Nanobody variants against the response regulator KdpE

A leucine on a target helix, ringed by aromatic and aliphatic side chains from the binder, is the most distinctive residue of this site. The target is the two-component response regulator KdpE from Actinomycetes, and the binder is a nanobody (VHH).

Target sequence: MDIATWWQLLSADSRDWLVEHNGEPLDPSVRDEILAVNGGETNPSWWVGDSTDGESELTDSAVDWIEEFANGEQ

Starting nanobody sequence: QWQLVESGGGLVQAGGSLRLSCTASGFSYSIDFFGWYRQTAGNEREWVAFINSDGVIVYADSVKGRFTISRDNAKNTVYLQMNSLKPEDTAVYYCAAMILHRGPIVHWGQGTPVTVSS

Co-folded model of the target and the binder:
């Protein structure tokens, strides 16, 4: 599942956090929501590291996507 | 103690319809997401459709326009209406439930077989 698809499933609070803190290490509750909407699976196109590692970041491509989304009208 | 019980699978001719149901019980927290996955023999499970607690829906490209997911929060039940079925839709269909309060744990049903004959 790509970021444009699972972004739609996130709560407004998690989307707002991601926009406001884009490029920062993921807040544990936001990280958990991203994993949950993906059925516990990750994709190297938007995910950095092992889902079991406890340290979680989005890829530069995912960060860029979020920035473009936030700068767009919708 | 928790249960996810799928029903509504079976044998159907190509072009036919089936409605799958999955009822959740015994969960201590509200379910944030329901999803449907499917699996054919020798392959990994693939996602089919998800619905969140706000009613936001996503579909896999292979089922868009043919399948409809819905949920009834009062019954803790998710549905998958499958129309215009094709032989390639033959799979075991799994219900998934996700609870954010408990972290990224996916709760799986036992699966319900769907066979679409040509």
């Amino acid at each position: 599942m790509d970021i444009a698809t699972w972004w739609q499933l996130l709560s407004a609070d998690s989307r707002d956090w991601l926009v406001e803190h884009n490029g920062e290490p993921l807040d544990p509750s936001v990280r958990d929501e991203i994993l949950a909407v993906n059925g516990g699976e990750t994709n190297p196109s938007w995910w950095v590291g092992d889902s079991t590692d406890g340290e979680s970041e989005l890829t530069d491509s995912a960060v860029d996507w979020i920035e473009e989304f936030a700068n767009g009208e919708q | 103690q928790w249960q996810l019980v799928e029903s509504g699978g079976g044998l159907v001719q190509a072009g036919g319809s089936l409605r799958l149901s999955c009822t959740a019980s015994g969960f201590s927290y509200s379910i944030d997401f329901f999803g449907w996955y499917r699996q054919t023999a020798g392959n990994e499970r693939e996602w089919v459709a998800f619905i969140n607690s706000d009613g936001v829906i996503v579909y896999a490209d292979s089922v868009k326009g043919r399948f409809t997911i819905s949920r009834d929060n009062a019954k803790n039940t998710v549905y998958l209406q499958m129309n215009s079925l094709k032989p390639e839709d033959t799979a075991v269909y799994y219900c998934a439930a996700m609870i954010l309060h408990r972290g990224p744990i996916v709760h799986w049903g036992q699966g319900t077989p769907v066979t679409v004959s040509s």

Numbering runs sequentially along each chain and follows no antibody scheme. Every verdict on binding, like every structure, comes from a computed prediction and not a measurement.

That leucine is target L9. At the start, binder F33 in CDR1 and F50 and V58 in CDR2 rest against it, while binder N52 hydrogen-bonds to its backbone. Framework W47 covers target M1 and T5, and CDR3 reaches target D32, E33 and L35 on another helix and G39 in the loop beyond. The starting design is the current lead until a variant outranks it.

1. Problem: How does P104Q, in the binder's CDR3, compare with the current lead? Solution: Predicted affinity decreases. The proline ring lies against target D32 and L35, whereas the glutamine variant cannot be placed on the target with confidence. A flexible polar side chain may be a poor substitute for compact hydrocarbon beside that leucine. Proline stays.

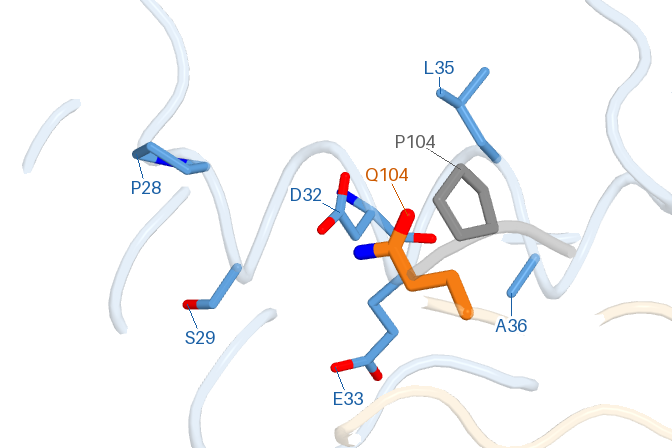
P104Q is laid onto the earlier design's pose, with the old side chain gray, the new one orange and target residues, including D32, L35 and A36, blue. Only one of the repeated predictions is pictured each time, with dashes for its possible hydrogen bonds; a bond that most other predictions lack is treated as absent in the text.

2. Problem: What follows from G103V, one position earlier in CDR3? Solution: The replacement decreases predicted affinity and is dropped. Glycine only grazes target D32, and the valine variant has no reliable pose. Glycine permits backbone angles that a branched residue resists, so the cost may lie in loop shape or crowding.

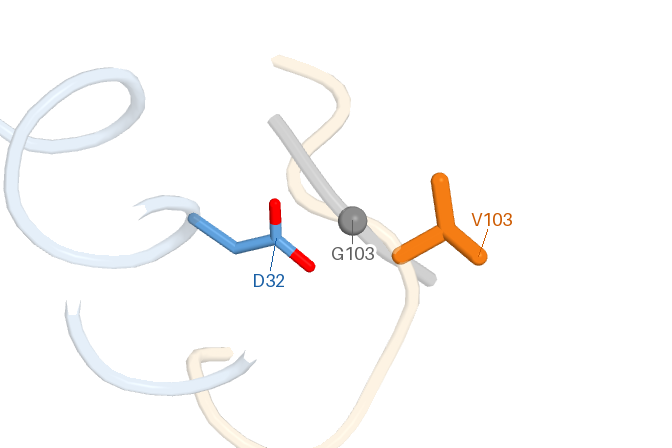
G103V is shown beside target D32.

3. Problem: What does V58A do in CDR2? Solution: Predicted affinity decreases, so valine is kept. It sits against target T5, Q8 and L9, along one face of a helix. Alanine's methyl group is probably too short to cover that surface, although the variant's placement is too uncertain to confirm this.

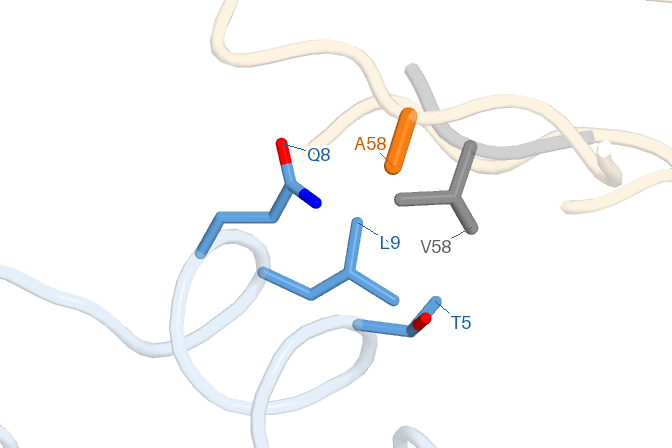
V58A appears with target T5, Q8 and L9.

4. Problem: How does V56H, also in CDR2, fare? Solution: It brings a decrease in predicted affinity and is set aside. Valine touches target Q8 in the current lead, and no dependable pose emerges with histidine. The larger, more polar ring may fit poorly against this edge of the helix.

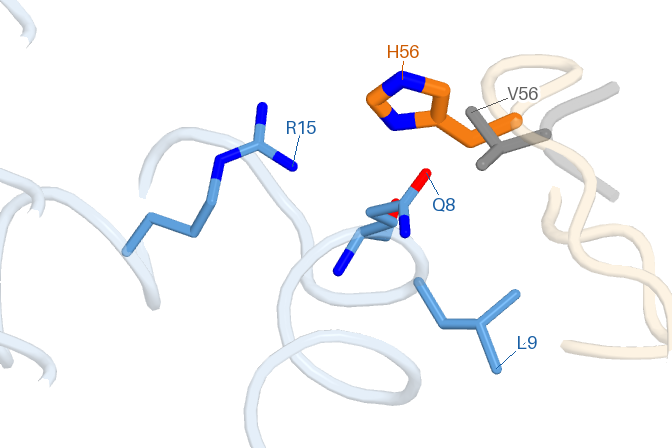
V56H is drawn near target Q8, L9 and R15.

5. Problem: What is the effect of V106Q in CDR3? Solution: Predicted affinity is about the same, and the current lead stands. Valine rests on target G39, while the glutamine variant's contacts cannot be assigned with confidence. The outcome suggests that this spot beside a target loop does not strictly need a nonpolar side chain.

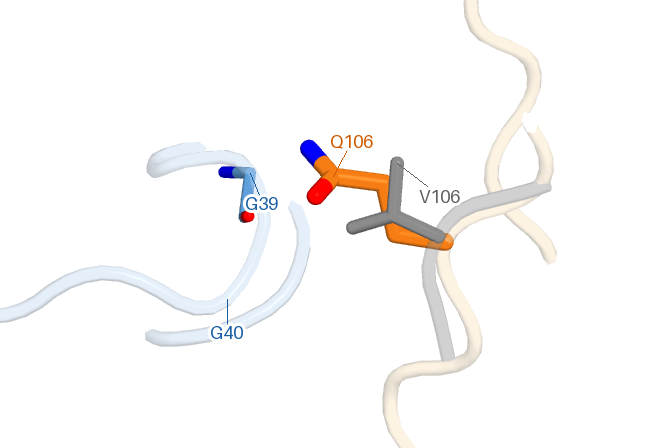
V106Q is laid onto the earlier design's pose beside target G39 and G40.

6. Problem: Where does N52M, in CDR2, leave the design? Solution: With methionine, predicted affinity decreases. Asparagine hydrogen-bonds to the backbone of target L9, and a methionine side chain has no donor to offer in its place. Losing that bond is a plausible cause, though the variant yields no trustworthy pose. Asparagine is retained.

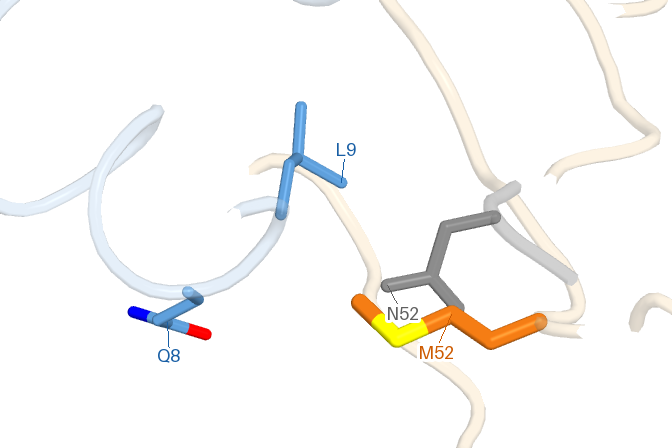
N52M is shown with target Q8 and L9.

7. Problem: What happens with P104V in CDR3? Solution: Predicted affinity increases greatly, and this variant becomes the current lead. Valine keeps proline's contacts with target D32 and L35 and adds A36. Elsewhere, binder F33 gains target A36, binder M98 gains target G39, and binder L100 gains target D32, while binder F33 and V56 lose target L9 and Q8, respectively. A small branched side chain, free of proline's backbone constraint, may let CDR3 settle more closely on the helix.

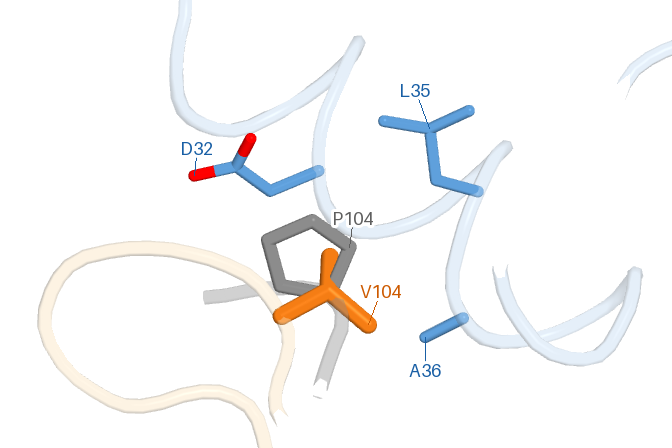
P104V appears against target D32, L35 and A36.

8. Problem: How does I57A in CDR2 compare with the current lead? Solution: It increases predicted affinity and is carried forward with P104V. Neither isoleucine nor alanine makes lasting contact with the target, but binder F50 now reaches target N38 and G39. The benefit therefore seems indirect, perhaps arising from a shift in how CDR2 sits.

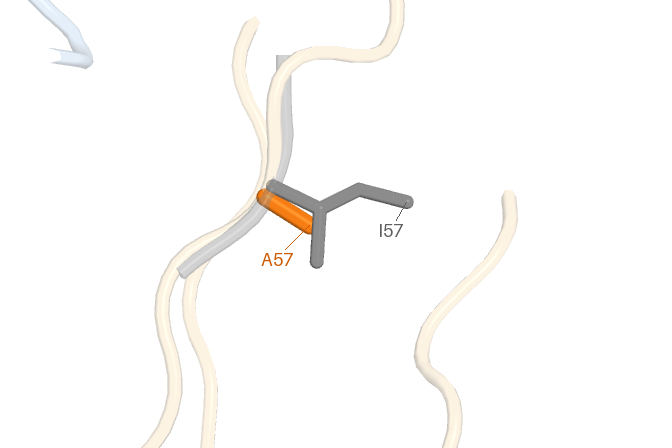
I57A is shown with no target residue close enough to be drawn.

9. Problem: What comes of F50W+I51G, at adjacent CDR2 positions? Solution: Predicted affinity decreases sharply, and neither replacement is kept. Phenylalanine spans target M1, L9, V37, N38 and G39. Tryptophan holds on to L9 and V37 and hydrogen-bonds to the V37 backbone, but loses the rest. Binder position 51 only brushes target L9 before and after, while binder N52 and V56 gain packing against that leucine. The bulkier ring may fit badly or glycine may loosen the strand, and the pair cannot separate these causes.

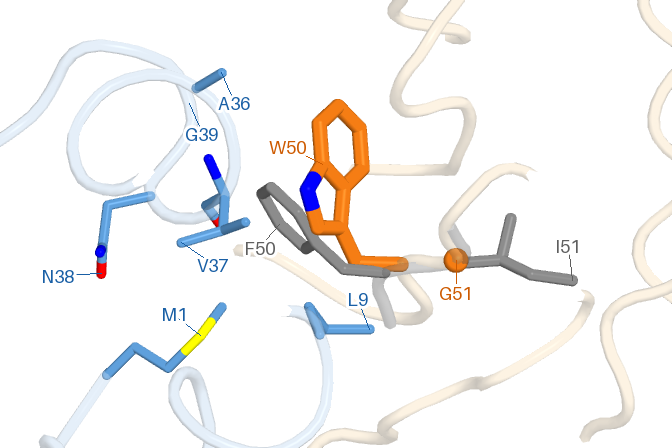
F50W+I51G is drawn with target M1, L9 and A36 through G39.

10. Problem: What does D32N do in the binder's CDR1? Solution: Predicted affinity holds about level, leaving the current lead in place. Binder D32, distinct from the target residue of the same number, has no persistent partner on the target, and neither does asparagine. The negative charge here appears to matter little.

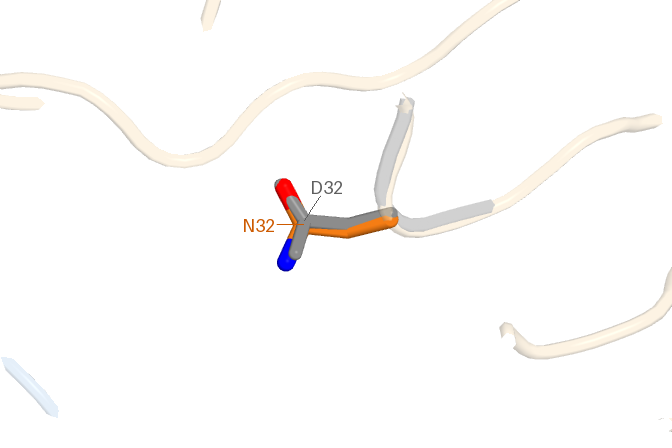
The binder's D32N is shown with no target residue within drawing range.

11. Problem: How does F33Y in CDR1 turn out? Solution: There is little change in predicted affinity, so phenylalanine stays. In the current lead it touches target L9, E33, A36 and V37. Tyrosine keeps A36 and V37 and hydrogen-bonds to E33, but no longer lies against L9. The new bond may merely offset lost packing and the cost of taking polar groups out of water.

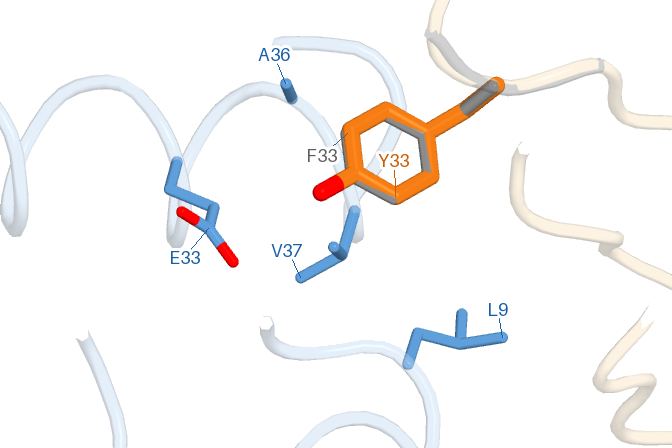
F33Y appears among target L9, E33, A36 and V37.

12. Problem: What results from M98L+V104I, both in CDR3? Solution: The pair causes a large decrease in predicted affinity and is discarded. In the current lead, methionine meets target A36 and G39, and valine meets target D32 and A36. The variant has no reliable pose. Both replacements remain nonpolar, which points to shape as the difficulty, but neither leucine's branch nor isoleucine's extra carbon can be singled out.

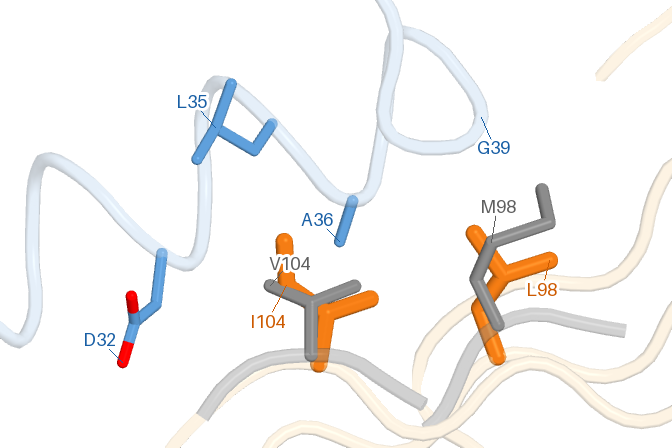
M98L+V104I is shown with target D32, L35, A36 and G39.

13. Problem: What is the outcome of F33L in CDR1? Solution: Predicted affinity is essentially unchanged, and the current lead remains. Leucine preserves phenylalanine's contacts with target L9, A36 and V37 and gives up E33. Together with the tyrosine variant, this suggests that covering target A36 and V37 is enough here and that an aromatic ring is optional.

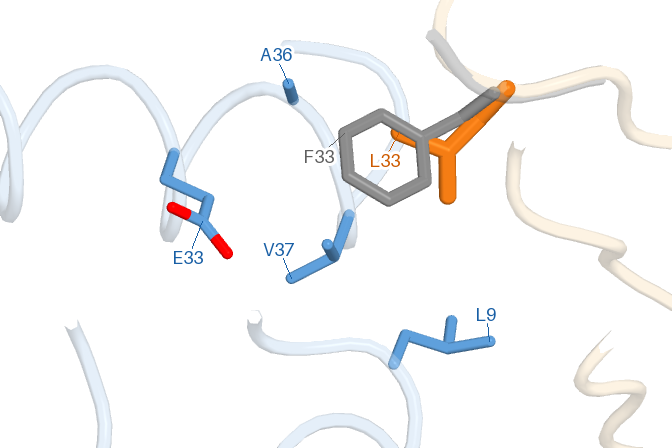
F33L is drawn beside target L9, E33, A36 and V37.

14. Problem: How does the design respond to V58Y in CDR2? Solution: Its predicted affinity decreases, and valine stays. The nanobody adopts a different pose, in which tyrosine lies against target S29, D32 and E33 and hydrogen-bonds to D32, in place of valine's partners T5, Q8 and L9. The ring is probably too large for the original seat, and the new contacts apparently do not compensate.

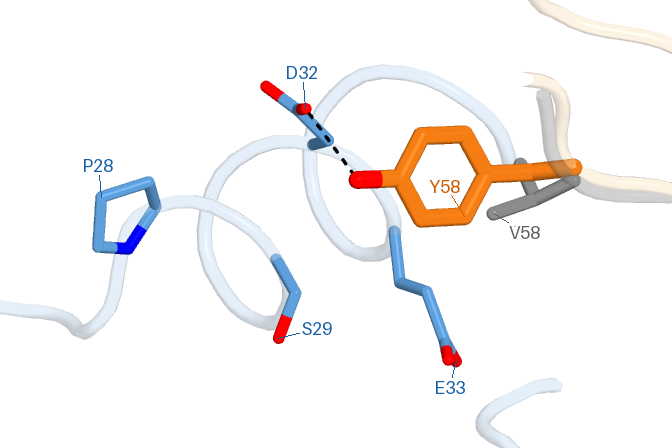
V58Y is shown near target P28, S29, D32 and E33, with the old binder laid onto the new pose.

15. Problem: What about V58A+I105T, in CDR2 and CDR3? Solution: Predicted affinity decreases, and the pair is not adopted. Alanine still touches target L9 but loses valine's hold on T5 and Q8. Binder position 105 has no stable target contact as either residue, and binder V104 trades target D32 for L35. The lost helix coverage agrees with the result for V58A alone, though a part for I105T cannot be excluded.

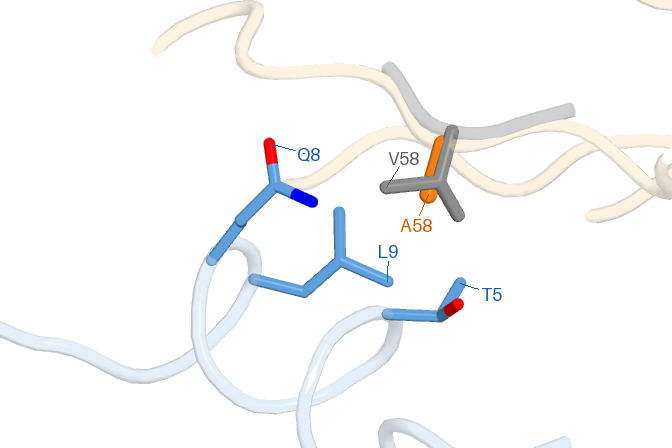
The V58A replacement appears with target T5, Q8 and L9.

16. Problem: What does L100E do in CDR3? Solution: Glutamate decreases predicted affinity, so leucine is kept. Both side chains contact target D32, E33 and A36, and glutamate adds a hydrogen bond to the E33 backbone. The backbone of binder G103 also bonds to target D32, and binder V104 gains target L35. However, the new carboxylate sits close to that of target E33, and repulsion between them probably outweighs the added contacts.

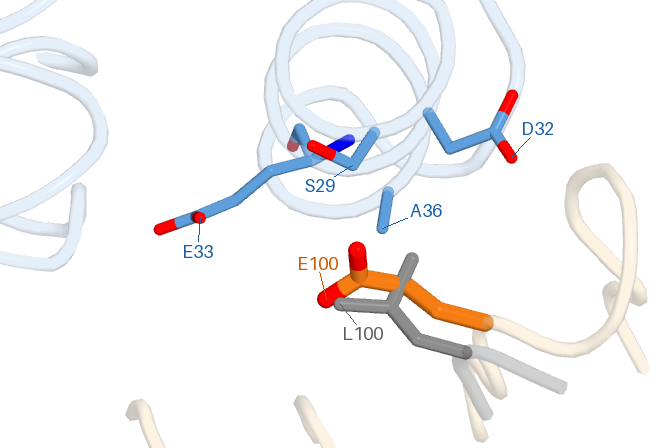
L100E is drawn with target S29, D32, E33 and A36.

17. Problem: How does M98Y in CDR3 fare? Solution: Predicted affinity decreases steeply, and methionine remains. It lies over target A36 and G39, whereas the tyrosine variant cannot be confidently positioned. Such small target residues allow a close approach to the backbone, which may suit a slender, flexible chain better than a rigid ring.

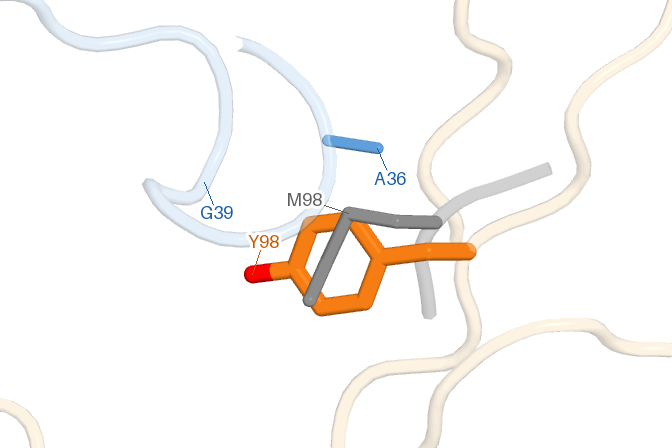
M98Y is shown next to target A36 and G39.

18. Problem: What is the effect of F50M+I105T, in CDR2 and CDR3? Solution: Predicted affinity increases, and the variant becomes the current lead. Methionine keeps phenylalanine's contacts with target M1 and L9 but releases V37, N38 and G39. Binder position 105 has no lasting target partner before or after. Binder N52 and V56 gain packing against target L9, and binder V104 moves from target D32 to L35. A flexible methionine may let CDR2 close around L9, but neither replacement is tested alone, so the credit belongs to the pair.

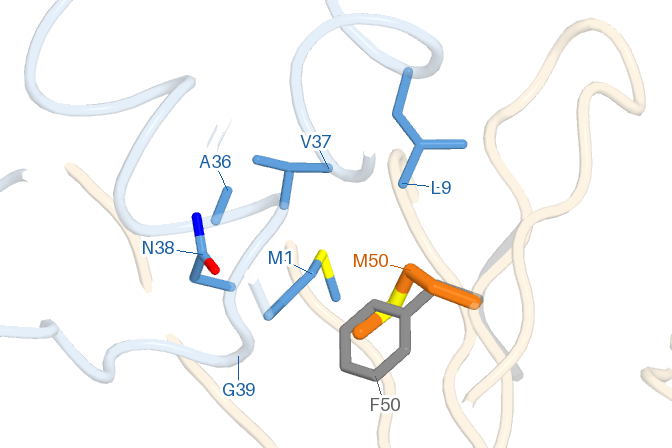
The F50M replacement appears with target M1, L9 and A36 through G39.

The best design overall carries F50M+I57A+P104V+I105T. Its predicted affinity is far higher than that of the start, and its interface is modelled with confidence.

Final nanobody sequence: QWQLVESGGGLVQAGGSLRLSCTASGFSYSIDFFGWYRQTAGNEREWVAMINSDGVAVYADSVKGRFTISRDNAKNTVYLQMNSLKPEDTAVYYCAAMILHRGVTVHWGQGTPVTVSS

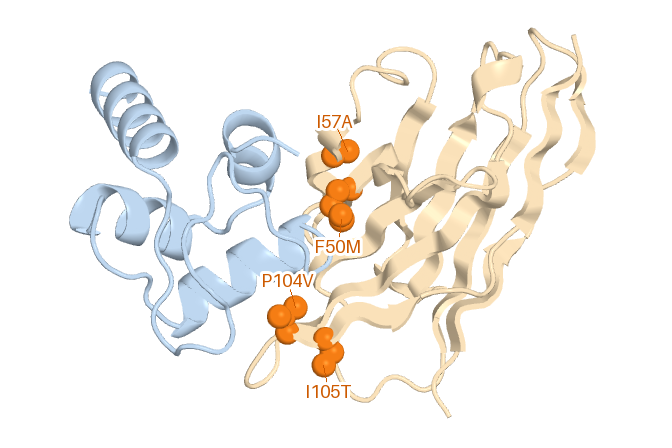
The whole final complex is shown with the target pale blue, the binder pale orange and the side chains that differ from the start as orange spheres.

Against this target, the predictions favor mostly nonpolar side chains of moderate size, fitted to two helices. Around target M1, T5, Q8 and L9, they favor valine at binder positions 56 and 58, asparagine at 52 for its hydrogen bond to the target backbone, and methionine at 50 when paired with threonine at 105. Binder W47 also covers this patch but is never varied. Alanine is preferred to isoleucine at binder position 57, despite making no steady contact.

Along target D32 to G39, the predictions favor valine at binder position 104, methionine at 98 and leucine at 100, with glycine at 103. Binder position 33 accepts phenylalanine, tyrosine or leucine, and 106 appears to tolerate glutamine. The predictions argue against a negative charge near target E33, glutamine at binder position 104, histidine at 56, alanine at 58, tyrosine at 58 or 98, and the pairs F50W+I51G and M98L+V104I. Across these variants, a well-matched shape appears to do more for predicted affinity than an added hydrogen bond.